A tryptophan on one of the target's helices was the landmark of this site, with a cysteine and two glutamates nearby. The target was a PIG-L family deacetylase, possibly one domain of it, and the binder was a 72-residue miniprotein. Every structure and binding outcome here was computed, not measured.

Target: MSPSSLESMMGRRILLLSPHADDVAYSIGGIVARLSMRADLRLMTIFGYSGWALPQASCEKSADAISAEREREDRAYCARRWIDYDLLSCPDSFMMGYDKATELSLAATDDPRTEDVVNLIRNAVACRVPQVVLAPCGLGGHVDHQIVRIAADALHHIEVLYYEDVPYSSSLPLPELERQLAVQGLTPAMTADIEVVLESKCEDMWGYRSQTSASTISEMLLHAGRVGTGTARYAERLWRRLN

Starting binder: MTLAEILQMIDDLKPRNDEEARQQLRELARRLQDEVDNDPSLSPASKGIRREFIELIHRFLNGEDPGDPYRH

Here is the predicted structure of the unmutated complex.
Amino acid sequence: MSPSSLESMMGRRILLLSPHADDVAYSIGGIVARLSMRADLRLMTIFGYSGWALPQASCEKSADAISAEREREDRAYCARRWIDYDLLSCPDSFMMGYDKATELSLAATDDPRTEDVVNLIRNAVACRVPQVVLAPCGLGGHVDHQIVRIAADALHHIEVLYYEDVPYSSSLPLPELERQLAVQGLTPAMTADIEVVLESKCEDMWGYRSQTSASTISEMLLHAGRVGTGTARYAERLWRRLN
Amino acid sequence: MTLAEILQMIDDLKPRNDEEARQQLRELARRLQDEVDNDPSLSPASKGIRREFIELIHRFLNGEDPGDPYRH
């Protein structure tokens, strides 16, 4: 039975699938902040080989140097939040040479990395034996997020909940996001109140100095607010597949 | 001010962009700078975020609106 509240996730072994360094902190950093030290958290970053950073962080650095900096940022986040860390060094869309239009429009079924990356994720997940996997819903176009979503869909004998990707899913108008979630066969699993931890989530996001700007924080805050309820002004949502 | 309050004010005021809204944005930037300089309870991360919002406000007021760098 899928968990229906944050309280039902406490004490569990939870694996957090992060397509890139930062995605878990951006997308579900509020849920993580509420579960830190109350559940056994493990974060697995998939596309750890990347050459992408904000201009001031990327100036004349190699992809290896940028990847190492992003790994340090992930590890610092995980240390602050009591999260065990796994890194898969799969090459991201940037390392494939995709421009922005391509990475946001290419279907994962057409990407040459998909079969091998899905197999790597499946094997890594099997080694950890998690009780719950939190995975990106993959909506909003980014091919790397779609690949992780495909891998999560293949975990039929394990409880999987899907988070709303920030950015990407958060860039869709809310009615369109909800329509696409429904088309994908996803139904609401929970809405987590994150108001009490919102400032600390922003601080966690800021720890990703190579990636995070005021615009990044703004996009997260707007999404958390628009999915909030009357009693949970800022929220993060998890979804589950229909049986 | 909380970050959510800061953002709400910016989102309310930028679309108006009349002289009163622009003056309120200048006052917000001054208030944030005072908090960064004088509030010992702000963490370094909280100060860094506020400095970037101050810069965003100033760029908007100067007719500059820097693009969000591509991430991922």

That tryptophan, W206, faced binder helix 3, while helix 1 and the C-terminal loop also reached the target. Each variant was built on the best design so far, which I'll call the reference. All replacements were in the binder.

The first variant combined L3A and R71Q. L3, in helix 1, had rested against target E199 and C202, and loop residue R71 against target W52. Predicted verdict: a large loss. No reliable pose emerged. Alanine may have been too small to reach C202, though either replacement could have been responsible.

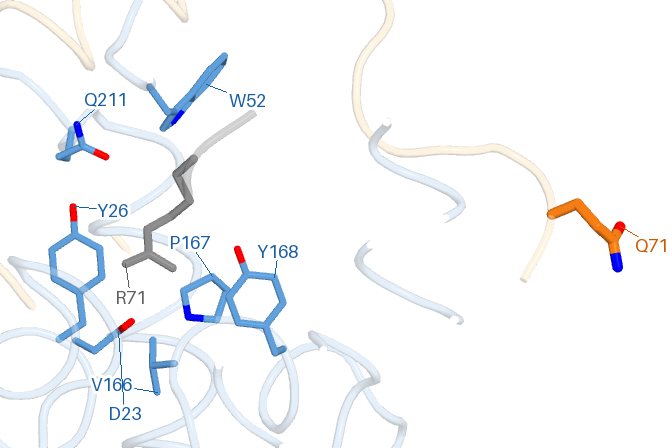
R71Q on the earlier pose near target W52 and Y168, with old side chains gray, new ones orange and target residues blue. These views use one predicted model apiece and draw its polar contacts as dashes; only those that persist from model to model count as bonds in the text.

Next came S43Y and A45K. Loop residue S43 had hydrogen-bonded to target E203, and A45, in helix 3, had sat against E203 and W206. Compared with the reference, predicted affinity fell sharply. The complex could not be modelled confidently; perhaps the larger side chains crowded a close approach.

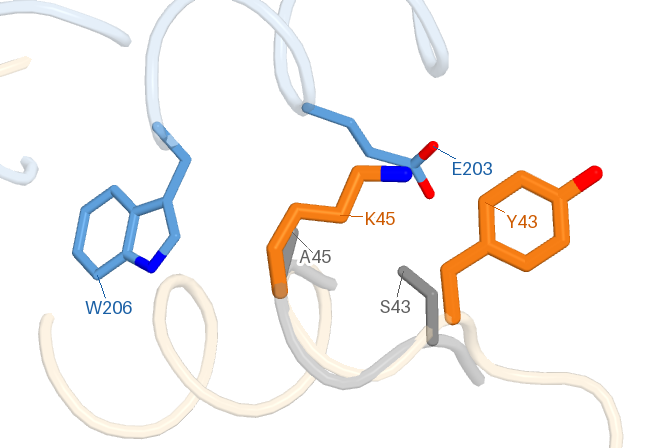
S43Y and A45K on the earlier pose, with target E203 and W206.

L3I revisited the leucine by target E199 and C202, alongside G67D at a loop glycine without steady contact. The predicted effect was favorable, and this became the reference. The pose shifted: I3 kept both neighbors and added a backbone hydrogen bond to E199, while binder R50 lost its salt bridge to E199. D67 had no steady partner. Isoleucine's branching may have seated the helix better.

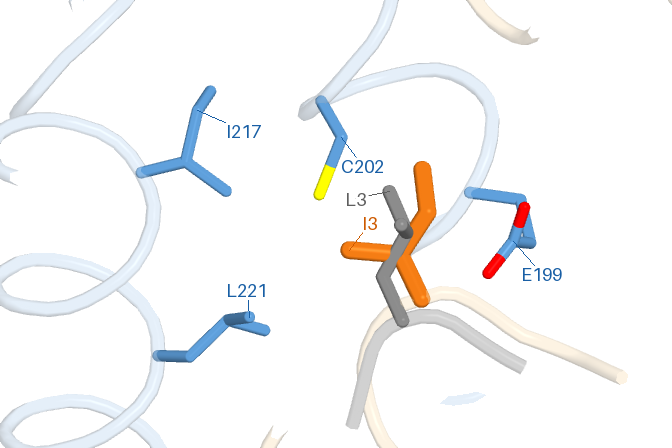
L3I with target E199, C202, I217 and L221.

L7F and Q8H were neighbors in helix 1. L7 had touched target S218 and L221, and Q8 nothing consistently. The pair was expected to improve binding and was carried forward. F7 additionally reached target L222, and H8 hydrogen-bonded to Y234. Broader coverage of the leucines, the new polar contact, or both could explain it.

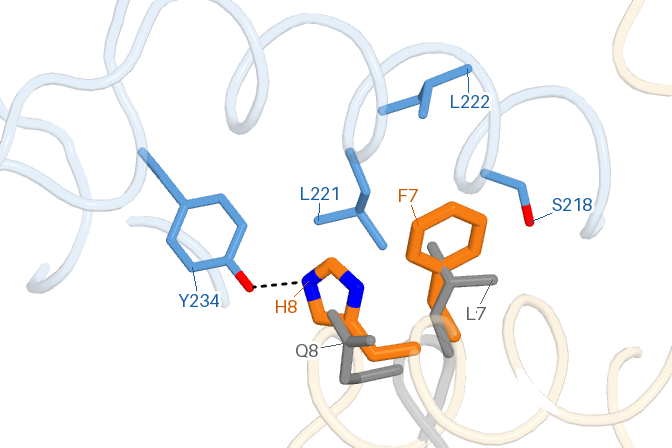
L7F and Q8H with target S218, L221, L222 and Y234.

I3L and F7L restored the leucines, changing the contacts at target E199/C202 and S218/L221/L222. They came with E52Q in helix 3, where E52 had lain against target W206 and A214, hydrogen-bonding to the latter's backbone. Predicted recognition was much poorer than the reference's. The binder sat differently, with L3 touching only C202, L7 moving to W206, A214 and I217, and Q52 to S218 and L222. That rearrangement obscured individual effects.

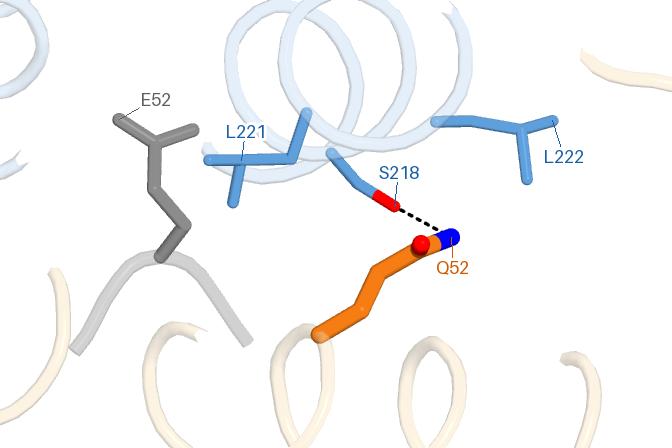
E52Q with target S218, L221 and L222, the old binder overlaid on the new pose.

I3F and H8Q altered the isoleucine at target E199 and C202 and the histidine bonded to Y234. Modelled binding was far weaker. In a shifted pose, F3 only grazed C202, Q8 had no steady partner, and binder S43 and A45 lost their hold around E203 and W206. The ring may have been too bulky, though losing the histidine could also have mattered.

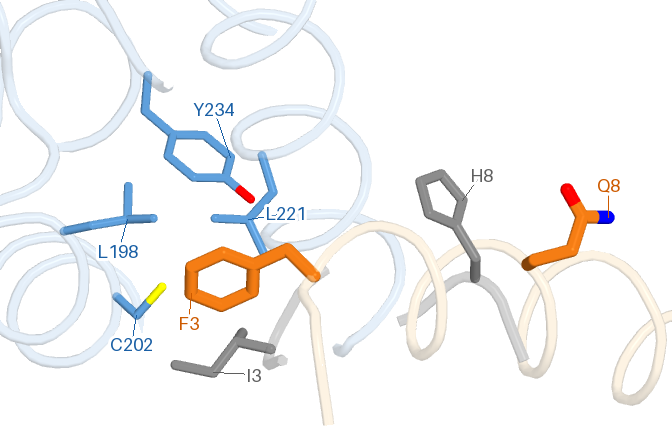
I3F and H8Q with target C202, L221 and Y234, the old binder overlaid on the new pose.

I49M, E52Q and Y70I followed. I49, in helix 3, had contacted target C202, W206 and I217; E52 had met W206 and A214; loop residue Y70 had brushed E219. The computed verdict was a large loss. The binder shifted, M49 kept only C202, and Q52 and I70 lacked steady contacts, although binder H72 reached target W52. Loosening helix 3 from W206 was a plausible cause.

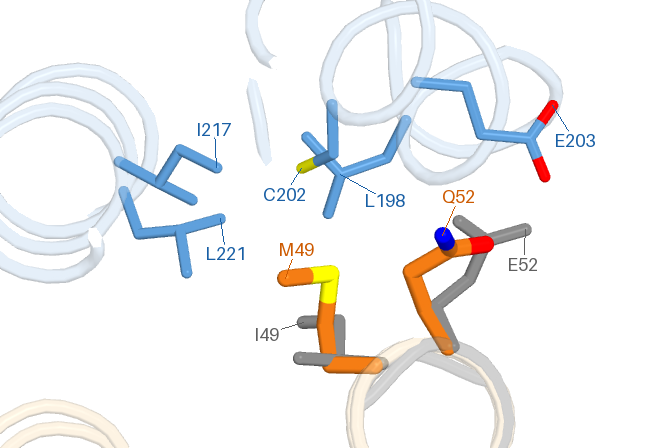
I49M and E52Q with target C202, E203 and I217, the old binder overlaid on the new pose.

F7K replaced the ring against target S218, L221 and L222, and G48A a helix 3 glycine that skimmed W206. Predicted affinity dropped far below the reference's, with no dependable pose. A charge against two leucines was the obvious suspect, but G48A was never tested separately.

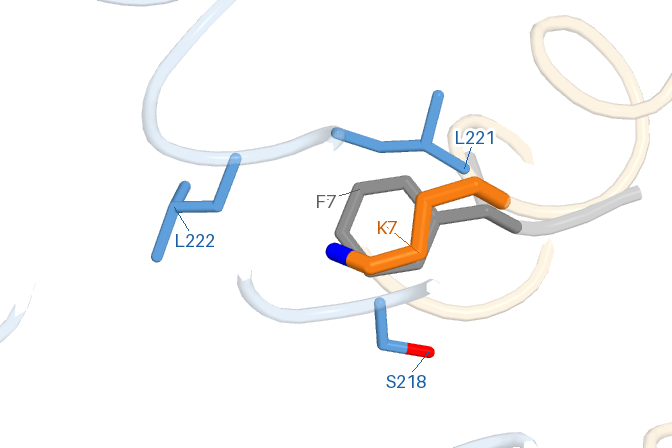
F7K with target S218, L221 and L222.

L56Y, Y70R and H72R came together. L56, in helix 3, had lightly touched target A214, Y70 had grazed E219, and terminal H72 had no steady contact. The prediction was favorable, making this the reference. With a shift in pose, Y56 packed against A214, R70 brushed P55, and R72 stayed free. Binder E52 gained target S213, and binder D67 hydrogen-bonded to S215. The benefit may have come from better seating along that stretch.

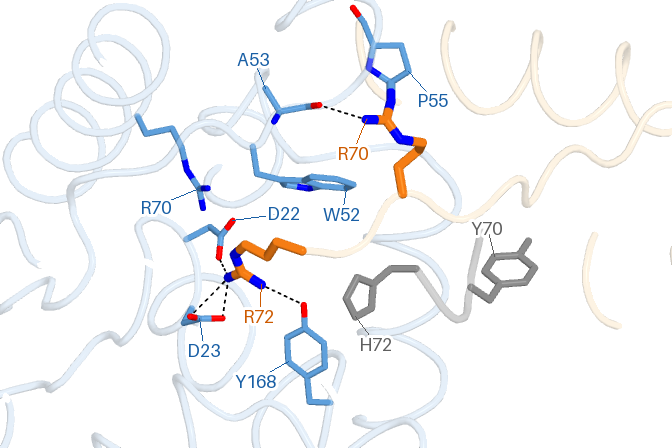
Y70R and H72R near target D23, W52 and P55, the old binder overlaid on the new pose.

E35Q changed a helix 2 residue without steady target contact, while E52A trimmed the side chain against target W206, S213 and A214. Binding was expected to stay about the same, so the reference stood. Q35 stayed uninvolved and A52 kept only W206, suggesting that the glutamate's charge and reach were dispensable.

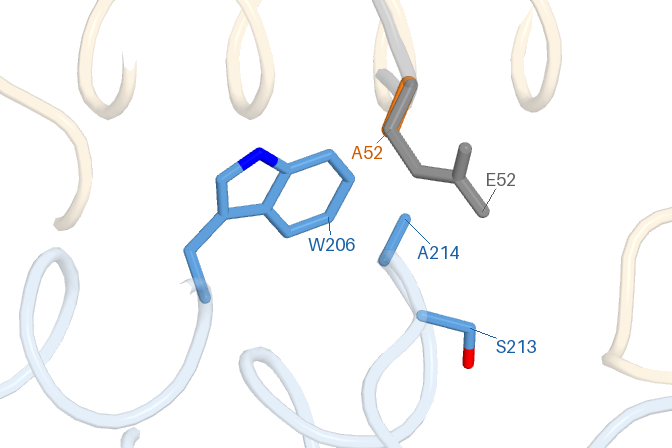
E52A with target W206, S213 and A214.

I49M returned, at the position against target C202, W206 and I217, now with R71K, whose arginine had no steady partner. Predicted recognition roughly equalled the reference's, and neither replacement was kept. M49 retained all three contacts and added E203, while K71 touched target P55. Methionine apparently could fit, so it was unlikely to explain the earlier loss alone.

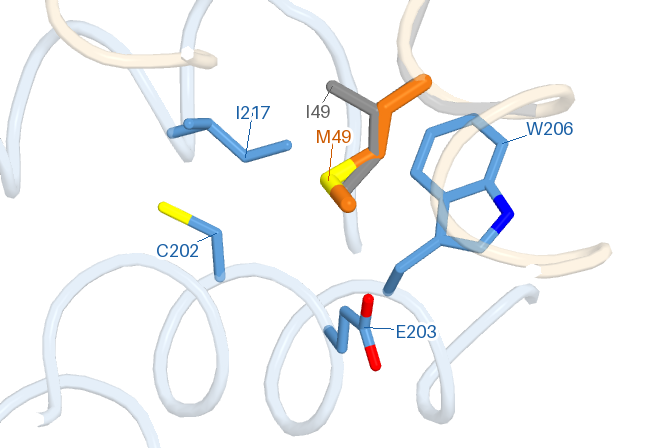
I49M with target C202, E203, W206 and I217.

S46I and R70A replaced a helix 3 serine hydrogen-bonded to target E203 and the arginine brushing P55. Modelled binding was weaker. I46 leaned on E199 and E203, A70 had no steady contact, and binder E52 lost S213. Trading a hydroxyl for hydrocarbon beside two carboxylates probably contributed.

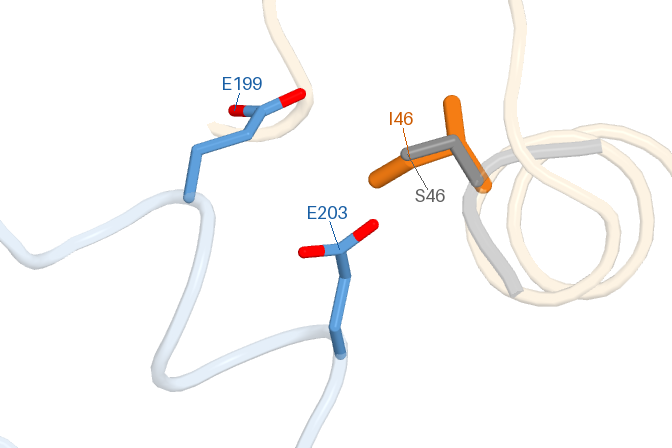
S46I with target E199 and E203.

I49V, E52V and R70K altered the residues facing target C202/W206/I217, W206/S213/A214 and P55, respectively. Predicted verdict: a large loss. In a shifted pose, V49 exchanged I217 for E203, V52 met A214 and I217 but not W206, and K70 skimmed target W52 and S215. Binder R50 regained its E199 salt bridge, but the S43 and D67 hydrogen bonds disappeared. Two short, branched side chains may have seated helix 3 poorly.

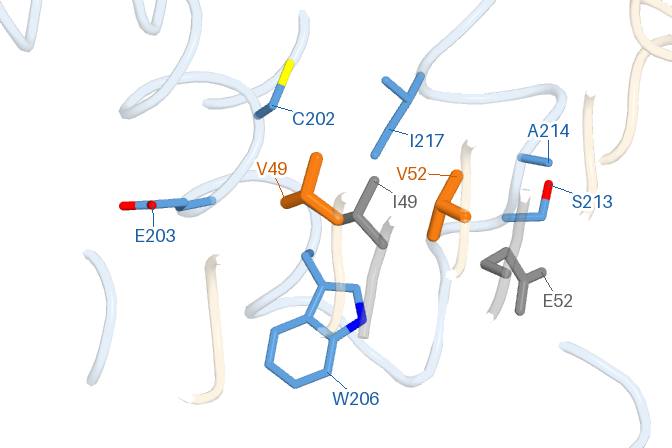
I49V and E52V with target C202, W206, A214 and I217.

S46T, E52W and R70L changed the serine bonded to target E203, the glutamate beside W206, and the arginine near P55. Against the reference, computed affinity was much lower, and no convincing pose formed. Tryptophan may have overfilled a spot where alanine sufficed, though threonine's extra methyl could also have interfered.

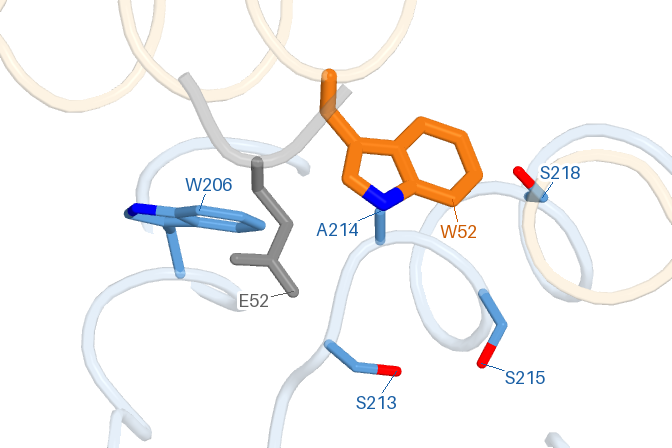
E52W with target W206, S213 and A214.

E52A again shortened the side chain at target W206, S213 and A214, joined by R70M near P55 and R72Y at the free terminus. The predicted effect was essentially nil, leaving the reference in place. A52 kept W206, M70 touched target K100, and Y72 met target W52 and F94, with backbone hydrogen bonds to H142 and Y168. Binder D68 also bonded to S213. These added contacts did not explain the flat result.

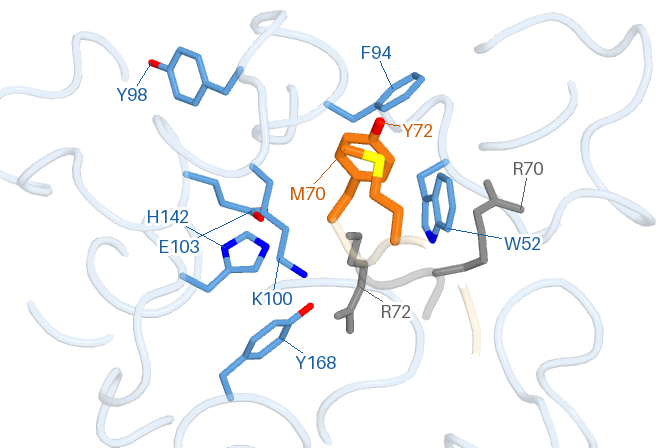
R70M and R72Y with target W52, F94, K100, H142 and Y168.

F53Q replaced a helix 3 ring lying against target A214 and I217, and R72K the unengaged terminal arginine. The pair was expected to weaken binding greatly, and its pose was unresolved. Since R72K was conservative, losing the hydrophobic ring seemed the likelier cause.

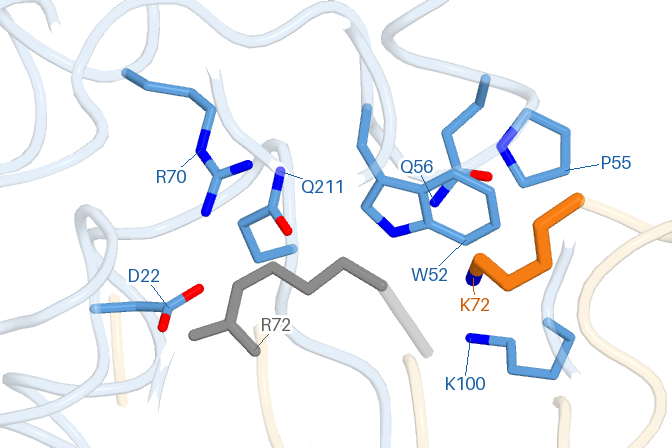
R72K on the earlier pose, near target D22, W52 and P55.

D67G and R71F changed the aspartate bonded to target S215 and an arginine without steady contact. Predicted recognition was poorer than the reference's. G67 lost that contact, and F71 only grazed target Y168 and S215. Binder E52, F53 and Y56 lost S213, I217 and A214, respectively, so D67 may have helped steady helix 3.

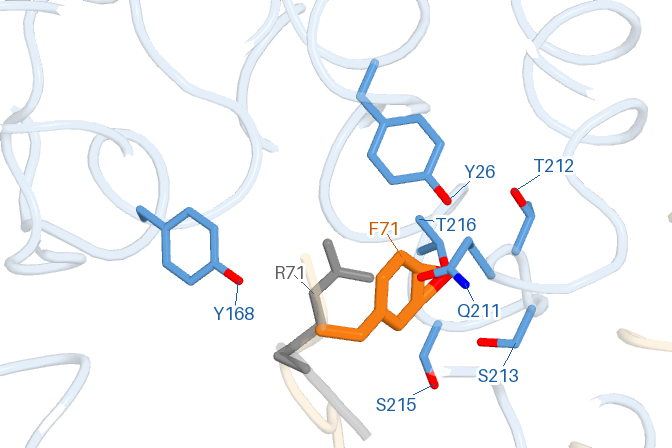
R71F with target Y168, S213 and S215.

The best design was therefore the L56Y/Y70R/H72R variant, which also carried L3I, G67D, L7F and Q8H. Its predicted binding was far better than the starting binder's, with a confidently modelled interface.

Final binder: MTIAEIFHMIDDLKPRNDEEARQQLRELARRLQDEVDNDPSLSPASKGIRREFIEYIHRFLNGEDPDDPRRR

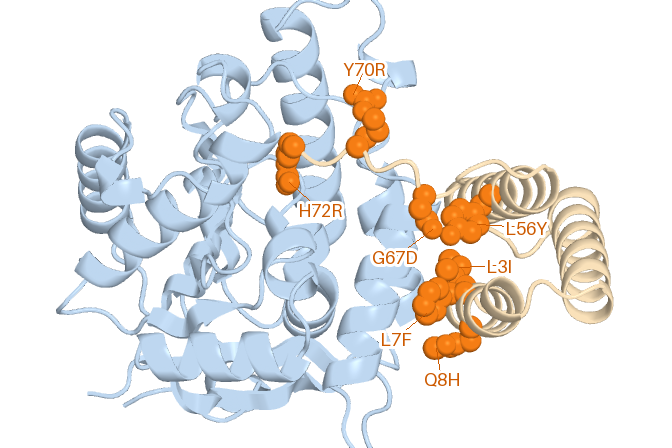
The final complex, with the target pale blue, the binder pale orange and side chains differing from the start as orange spheres.

Although paired replacements limited attribution, the predictions favored a hydrophobic core on binder helices 1 and 3: isoleucine at 3 against target C202, phenylalanine at 7 over L221 and L222, isoleucine or methionine at 49 against W206 and I217, and aromatics at 53 and 56 by A214. Around it they favored small residues facing target E203 (binder S43, A45 and S46), histidine at 8 for Y234, and aspartate at 67 for S215. Position 52 tolerated glutamate or alanine, and extra tail contacts brought no clear predicted gain by themselves.

The predictions argued against designs with bulk at 3, 43, 45 or 52, alanine at 3, branched side chains at 46, valines at 49 and 52, glutamine at 52, or polar residues at 7 and 53.